Antibody Fv mutants against a cystatin domain-containing protein from Tetranychidae

Target: MPMLCGGWGQTKDADDLTHRIVAQVKPELERKLNREFEQLSAVSYKSQIVNGTNYLIKAKASDDEHVHIRVHLPIRSEEASLVNHKDKVPPSDELEVF

Starting Fv, with VH and VL each numbered sequentially: VH: EVKLLESGGGLVKPGGSLKLSCTASGITLEGFTISWVRQIPEKRLEWVASINKSGKTNYPDSVAGRFTISRDNVRNILYLQMSSLRSEDTALYYCARRRSLNYWGQGTLVTVSS VL: DIVMTQAAFSNPVTLGTSASISCRSTKSVRTSDGVNQLYWYLQKPGQSPQLLIYQLYGRASGVPNRFSSSGSGTDFTLRISRVEAEDVGVYYCAQNLQGRPTFGGGTKLEIK

Structure prediction before any mutation:
Amino acid sequence: MPMLCGGWGQTKDADDLTHRIVAQVKPELERKLNREFEQLSAVSYKSQIVNGTNYLIKAKASDDEHVHIRVHLPIRSEEASLVNHKDKVPPSDELEVF
Amino acid sequence: EVKLLESGGGLVKPGGSLKLSCTASGITLEGFTISWVRQIPEKRLEWVASINKSGKTNYPDSVAGRFTISRDNVRNILYLQMSSLRSEDTALYYCARRRSLNYWGQGTLVTVSS
Amino acid sequence: DIVMTQAAFSNPVTLGTSASISCRSTKSVRTSDGVNQLYWYLQKPGQSPQLLIYQLYGRASGVPNRFSSSGSGTDFTLRISRVEAEDVGVYYCAQNLQGRPTFGGGTKLEIK
């Protein structure tokens, strides 16, 4: 079972890197959704090793709403880019690849 | 075109009152935290009032009990009612939506002098 | 409230070189869920303040990637690579933990 291709890791609690990634992509996310988030904080994530790393991040927007964010962090880069998103996600929904 | 335009500043004696307005066009104030921030000329910035999307207000101790922020979401106007004004309230007053969509007005000058 | 401290002047810089501006807080600006509520603003001469950096790492709309911010705990740095003439102004750090923002005194960027 190759862990480097097509394999998403298990869900982990948010860490300093995922907090940074959420802050980095938040402006583009807000523009795409035409919203400002009072709060948007990483809760958990999955990662996938590719040429760089893909992240799927669960972020809390309110007690009633999470946002799931797909991002890519290129190899040897500190700048993540927003790939895809789902807003208005119930807090109970699990991270699923999209 | 996005505009935040403050008005209502002027010269007032200590103990007096003023009501500032901030008119927004091209952006919506409803659903966001909006703030008043003041600046003593060529000096530091000081937050003086906020109102969040649920209408909850917050103030620093320096103005609590003297200033009241309010918002008219229908007319898209933010207000700051100032009373019991002191000379240290002399400043340029800005309204701002400060998150990732950074919008500040140009300010309205309040001068409190005997 | 949390006090934010900055030096009033940076070391003067040559156009095209890098500048660093420091900021210190009296307490951590990090929320219990891990978000750093640290902000950087630029006030150009005769203009209103404009947001450069939010939440320590995010660049506001239209801010070029030559602006970056870093920090840990209570010590924060704004770095400007390849300084341009348009970068002249006063840089303020601010915290907004618990909805009670406080601002540093501002650091004036000077060009040699």

Every structure and every effect on binding described here is computed, and none has been measured.

1. Does the VL R59A mutant lose affinity for the target? Yes, predicted affinity is lost. In the starting design, VL Arg59 in CDR-L2 forms a salt bridge with Glu79 on a target loop. Alanine has neither the reach nor the charge for this, and the mutant cannot be placed on the target with confidence. The bridge may help fix the orientation, and the starting design remains the incumbent.

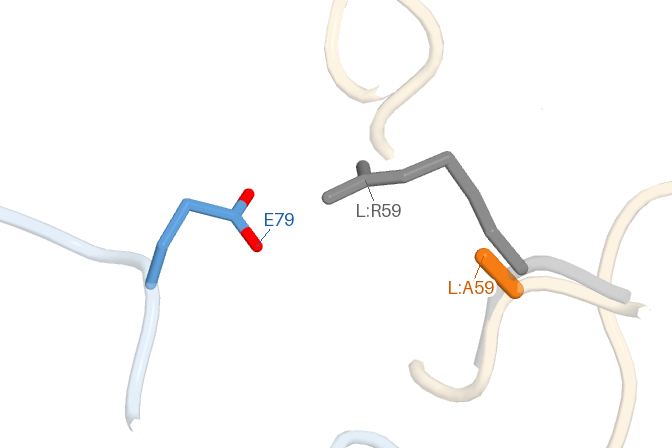
VL R59A beside target Glu79, with the old side chain gray, the new one orange and target residues blue. In every panel, a dashed line is a polar contact in that particular model; some don't hold up in repeat predictions, and the text doesn't count them.

2. True or false: the VH R99S mutant would outperform the incumbent in binding the target. True, it is predicted to outperform it. VH Arg99 in CDR-H3 lies against target Glu36 and pairs with Glu38, whereas serine hydrogen-bonds to Glu38. VH Phe32 gains packing on Glu38, VL Tyr54 settles against target Ala23, and VL Asp33 trades its hydrogen bond with target Gln39 for a backbone one with His19. The smaller side chain may let its neighbors fit better, and R99S is kept.

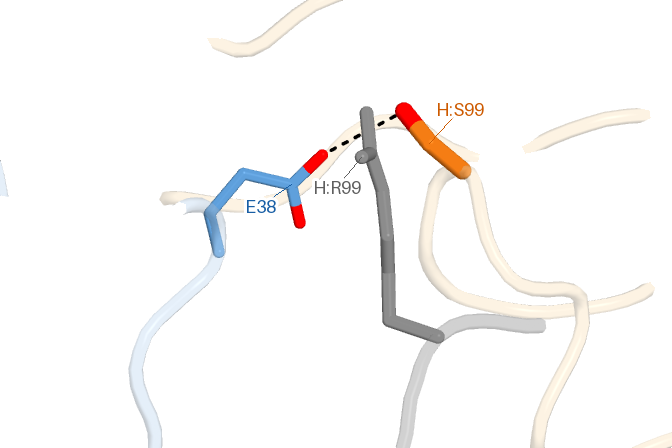
VH R99S at target Glu38, with the old binder laid onto the new pose.

3. What does VL V35T do to affinity for the target? Nothing meaningful; predicted affinity holds steady. VL Val35 in CDR-L1 rests on His19 of the target helix, while the similarly sized but more polar threonine only grazes His19 and Ser41. That packing seems to contribute little, and valine stays.

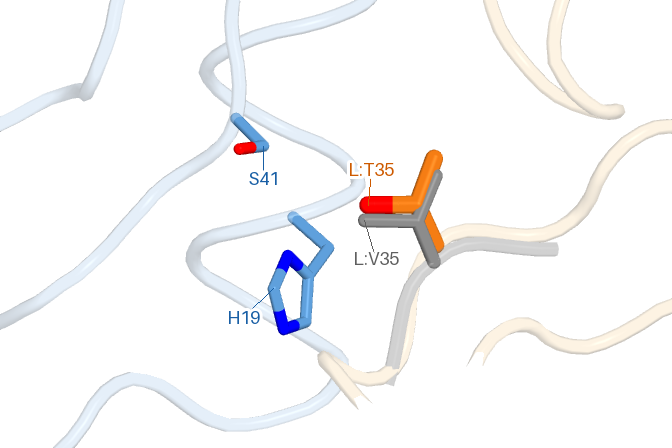
VL V35T near target His19 and Ser41.

4. Does the mutant combining VH G31D, R98K and N102H lose affinity? Yes, the prediction is a loss. VH Arg98 in CDR-H3, though close to the like-charged target Lys26, forms salt bridges with Glu30 and Glu36 and a hydrogen bond to the Phe37 backbone. Lysine keeps the charge but makes no lasting contact. The light touches of VH Gly31 on target Glu38 and VH Asn102 on Glu36 also vanish, as does the bond from VL Asp33 to target His19. No single mutation can be blamed, and all are discarded.

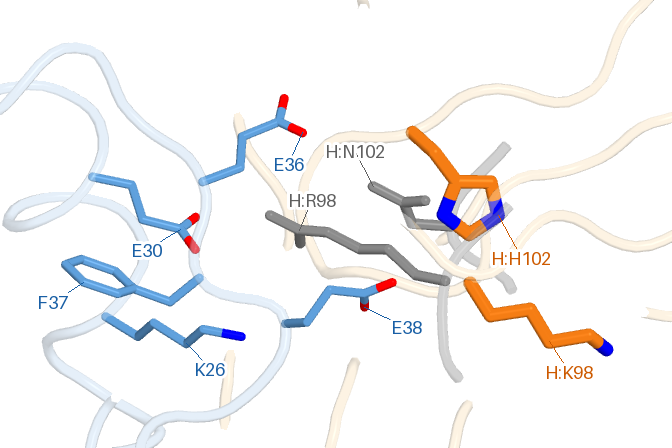
VH R98K and N102H with target Lys26, Glu30, Glu36, Phe37 and Glu38.

5. True or false: the VL Y57S mutant would bind better than the incumbent. False, it is expected to underperform. Both tyrosine and serine at this CDR-L2 position lie against Arg20 on the target helix, so the contacts alone do not explain the drop. A broad ring may cover the arginine better, and tyrosine stays.

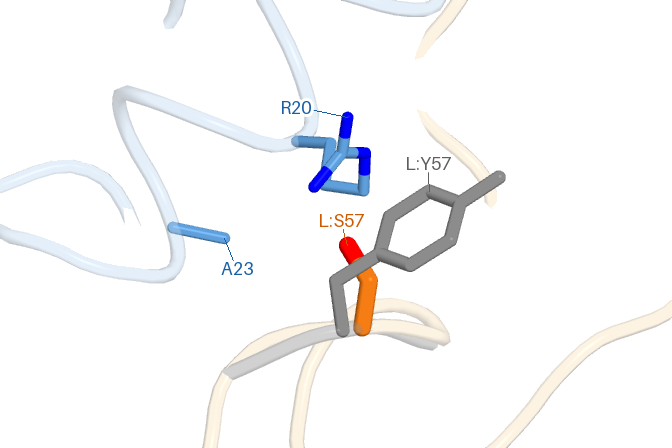
VL Y57S with target Arg20 and Ala23.

6. What does VH G31N do to affinity? It lowers the predicted affinity. VH Gly31 in CDR-H1 just brushes target Glu38; asparagine finds no stable partner, and neighboring VH Phe32 loses its packing on Glu38. Since aspartate here was also part of a weaker mutant, the loop may depend on glycine's small size or flexibility. Glycine is retained.

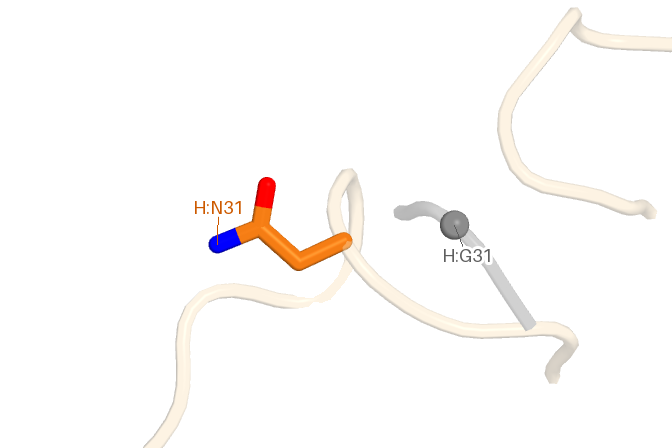
VH G31N, with no target residue near enough to be drawn.

7. Does the mutant carrying VH T33I, R97T and Y103H lose affinity? Yes, and the predicted loss is large. In CDR-H1, isoleucine lacks the hydroxyl with which VH Thr33 can hydrogen-bond to target Glu38. In CDR-H3, threonine gives up the salt bridge from VH Arg97 to target Glu36, while VH position 103 skims Glu36 before and after. VH Phe32 comes away from both glutamates and VL Tyr54 loses its packing on target Ala23, although VH Ser99 gains a backbone bond to Glu38. A loosened grip on the acidic loop probably explains the combined effect, and the incumbent stands.

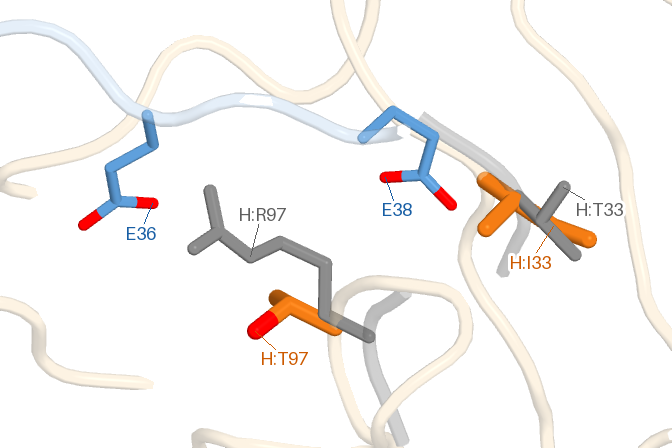
VH T33I and R97T with target Glu36 and Glu38.

8. True or false: the VH R98G mutant would outperform the incumbent. True, it comes out ahead in the prediction. Glycine surrenders the arginine's bonds to target Glu30, Glu36 and Phe37 and only brushes Glu38, but it also removes the positive charge next to target Lys26. VH Ser99 gains backbone-mediated hydrogen bonds with Glu38, and VH Tyr103 bonds to Glu36. Relief of repulsion and a reseated CDR-H3 may outweigh the lost salt bridges. R98G is carried forward.

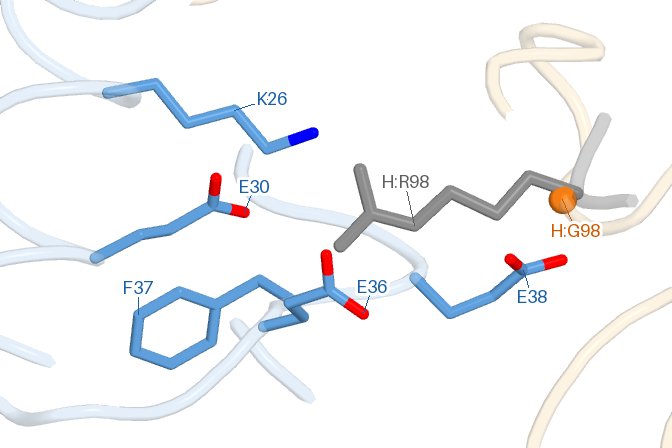
VH R98G with target Lys26, Glu30, Glu36, Phe37 and Glu38.

9. What does VL Q98N do to affinity? Very little, as modelled. Neither glutamine nor the shorter asparagine at this CDR-L3 position has a lasting contact with the target, and the incumbent is unchanged.

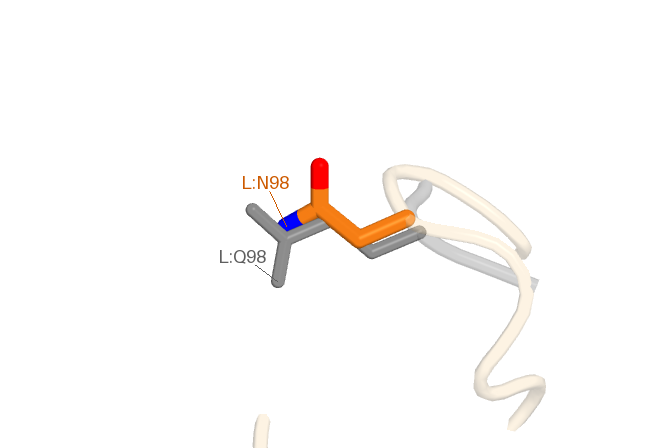
VL Q98N, with no target residue within drawing range.

10. Does the mutant with VH F32H, VH G98I and VL Y54Q lose affinity? No, it gains predicted affinity. The framework residue VL Tyr54 packs against target Ala23 and Lys26 and bonds to the Ala23 backbone. Glutamine instead rests on Pro27 and hydrogen-bonds to Lys26 and Glu30, opposite charges that suit an amide able to both accept and donate. VH His32 replaces packing on target Glu36 and Glu38 with a hydrogen bond to Glu36, and VH Ile98 has no persistent contact. The pose shifts: VH Ser100 and Leu101 engage Glu36 and VL Val35 meets target Ser41, while VH Ser99 and Tyr103 lose their newly gained bonds. Credit cannot be divided here, and all three mutations enter the incumbent.

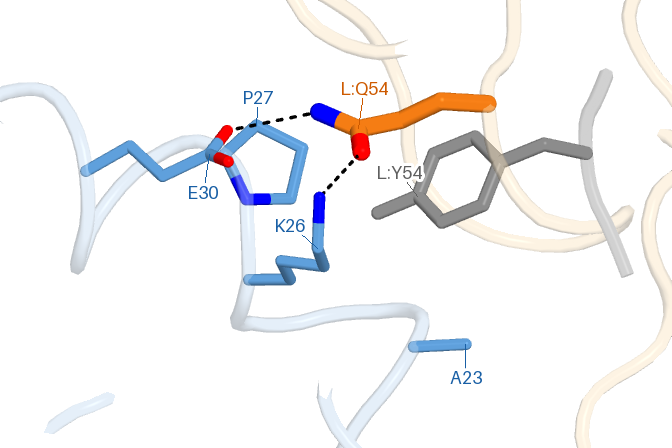
VL Y54Q with target Ala23, Lys26, Pro27 and Glu30.

11. True or false: the VH L101R mutant would beat the incumbent. False, the two are predicted to tie. In CDR-H3, leucine's packing on target Glu36 gives way to a hydrogen bond from arginine to the Glu30 backbone, and VH His32 loses its bond to Glu36. The changes may cancel, and leucine stays.

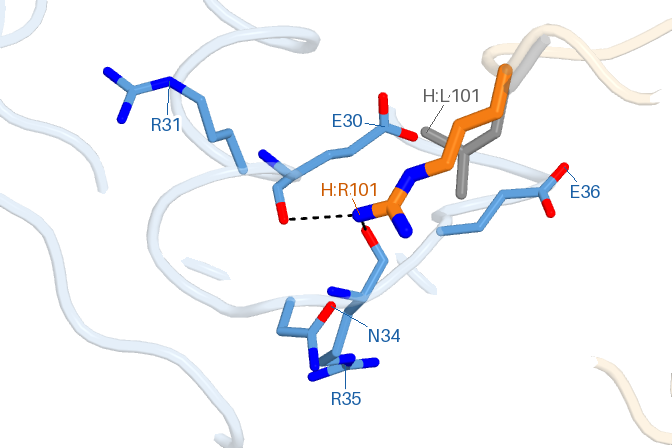
VH L101R with target Glu30, Arg31, Asn34, Arg35 and Glu36.

12. What does VL D33T do to affinity? Computed affinity stays about level. VL Asp33 in CDR-L1 sits against Ser41 on a target strand, whereas threonine makes only glancing contact with His19, Gln39, Ser41 and Ala42. The negative charge appears dispensable, but with nothing gained, aspartate remains.

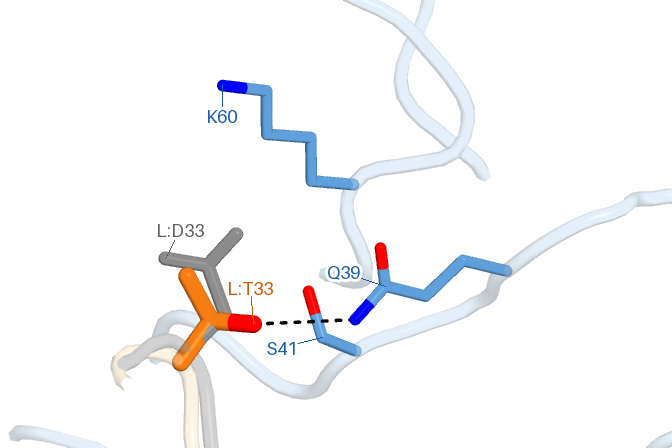
VL D33T with target Gln39, Ser41 and Lys60.

13. Does the VL S61Q mutant lose affinity? No, predicted affinity is preserved. Serine in CDR-L2 hardly reaches Arg31 on the target helix, while the longer glutamine lies against it. The added contact brings no clear benefit and is not adopted.

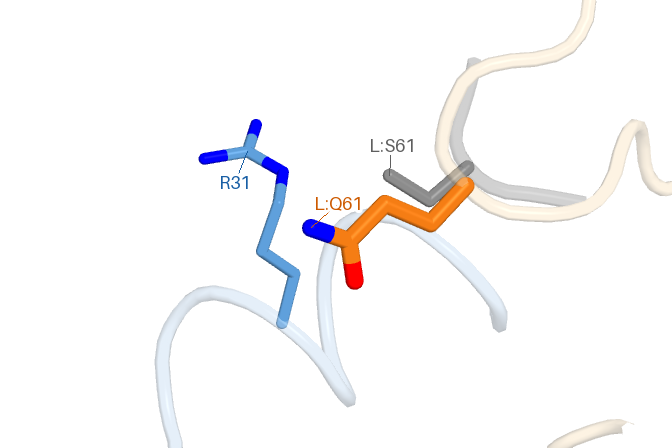
VL S61Q beside target Arg31.

14. True or false: the VH L101S mutant would outperform the incumbent. False, the prediction is a draw. Serine keeps only a trace of leucine's contact with target Glu36, and VH His32 and Ser100 lose their hydrogen bonds to it. Perhaps in compensation, VL Val35 packs against target Gln39 and VL Gln55 bonds to the Leu40 backbone. With arginine and serine both tolerated, VH position 101 looks permissive, and leucine is kept.

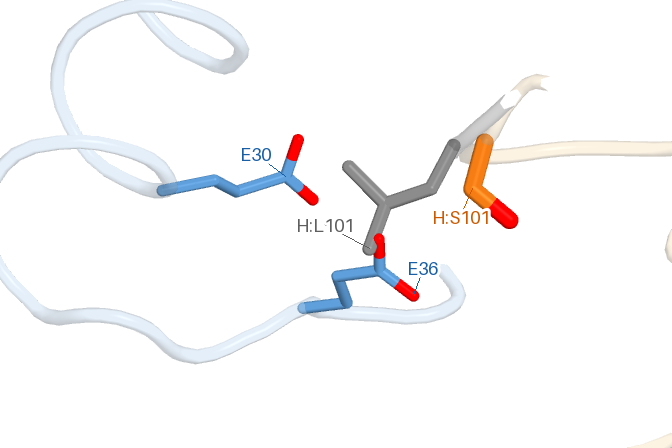
VH L101S with target Glu30 and Glu36.

15. What do VH S100N, VL Y57F and VL G58H together do to affinity? They lower it sharply in the prediction. In the incumbent, VH Ser100 hydrogen-bonds to target Glu36, VL Tyr57 covers target Arg20, Ala23 and Gln24, and VL Gly58 skims Ala23, Gln24 and Pro27. The mutant has no reliable modelled placement, so its contacts are unknown. Histidine might crowd the helix where glycine fits, but the larger asparagine or the missing tyrosine hydroxyl could also matter. None is kept.

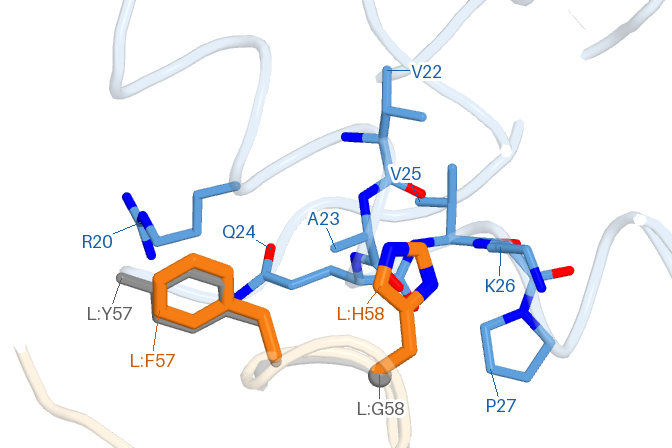
VL Y57F and G58H laid onto the earlier design's pose, with target Arg20 and Val22 through Pro27.

16. Does the VH R97S mutant lose affinity? No, it is expected to bind about as well. The salt bridge to target Glu36 disappears, as do the hydrogen bonds from VH His32 and Ser100 and the packing of VH Leu101 on that residue. Instead, VH Tyr103 bonds to Glu36, VH Ser99 meets target Glu38 and VL Val35 meets Gln39. The bridge seems replaceable in this background, which cautions against blaming R97T alone in mutant 7. Arginine stays.

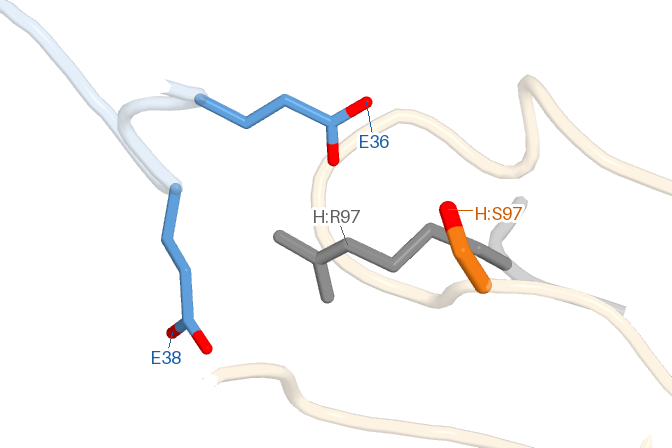
VH R97S with target Glu36 and Glu38.

17. True or false: the VH H32F mutant would outperform the incumbent. True, it is predicted to bind better. Restoring phenylalanine exchanges histidine's hydrogen bond to target Glu36 for packing on Arg35 and Glu36, and VH Ser100 also loses its bond to Glu36. The ring probably suits the nonpolar stems of these charged side chains. This suggests that mutant 10 gained through VH G98I, VL Y54Q or both, rather than F32H. The reversion is kept.

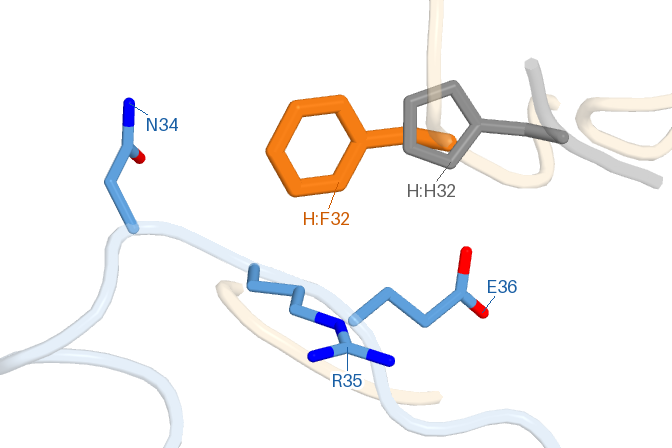
VH H32F with target Asn34, Arg35 and Glu36.

This last incumbent is the best design, with a confidently modelled interface and far better predicted binding than the start. Its net mutations are VH R98I, VH R99S and VL Y54Q.

Final Fv: VH: EVKLLESGGGLVKPGGSLKLSCTASGITLEGFTISWVRQIPEKRLEWVASINKSGKTNYPDSVAGRFTISRDNVRNILYLQMSSLRSEDTALYYCARISSLNYWGQGTLVTVSS VL: DIVMTQAAFSNPVTLGTSASISCRSTKSVRTSDGVNQLYWYLQKPGQSPQLLIQQLYGRASGVPNRFSSSGSGTDFTLRISRVEAEDVGVYYCAQNLQGRPTFGGGTKLEIK

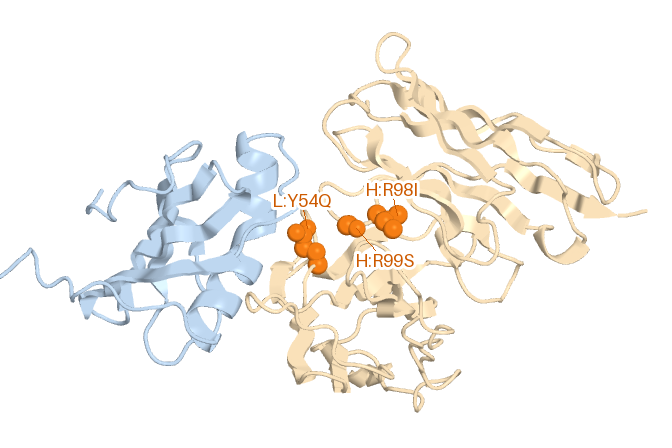
The whole final complex, with the target pale blue, the binder pale orange and side chains that differ from the start as orange spheres.

Along the target helix, the predictions favor a large aromatic at VL 57 over Arg20, Ala23 and Gln24. The best design also places the amide of VL Gln54 on target Pro27 and Glu30, with VH Ser100 bonding to Glu30. On the adjoining loop, they favor phenylalanine at VH 32 against target Arg35 and Glu36, beside VH Thr33, which hydrogen-bonds to Glu36. VL Arg59 pairs with target Glu79 and appears important; the pairing of VL Arg30 with target Asp16 is present at both start and finish but untested.

Despite the target's glutamates, the predictions favor uncharged residues over arginine at VH 98 and 99. They tolerate the single substitutions tried at VH 97 and 101 and VL 33, 35, 61 and 98. They argue against shrinking VL Tyr57, stripping the side chain from VL Arg59 or enlarging VH Gly31, and against the combinations in mutants 4, 7 and 15.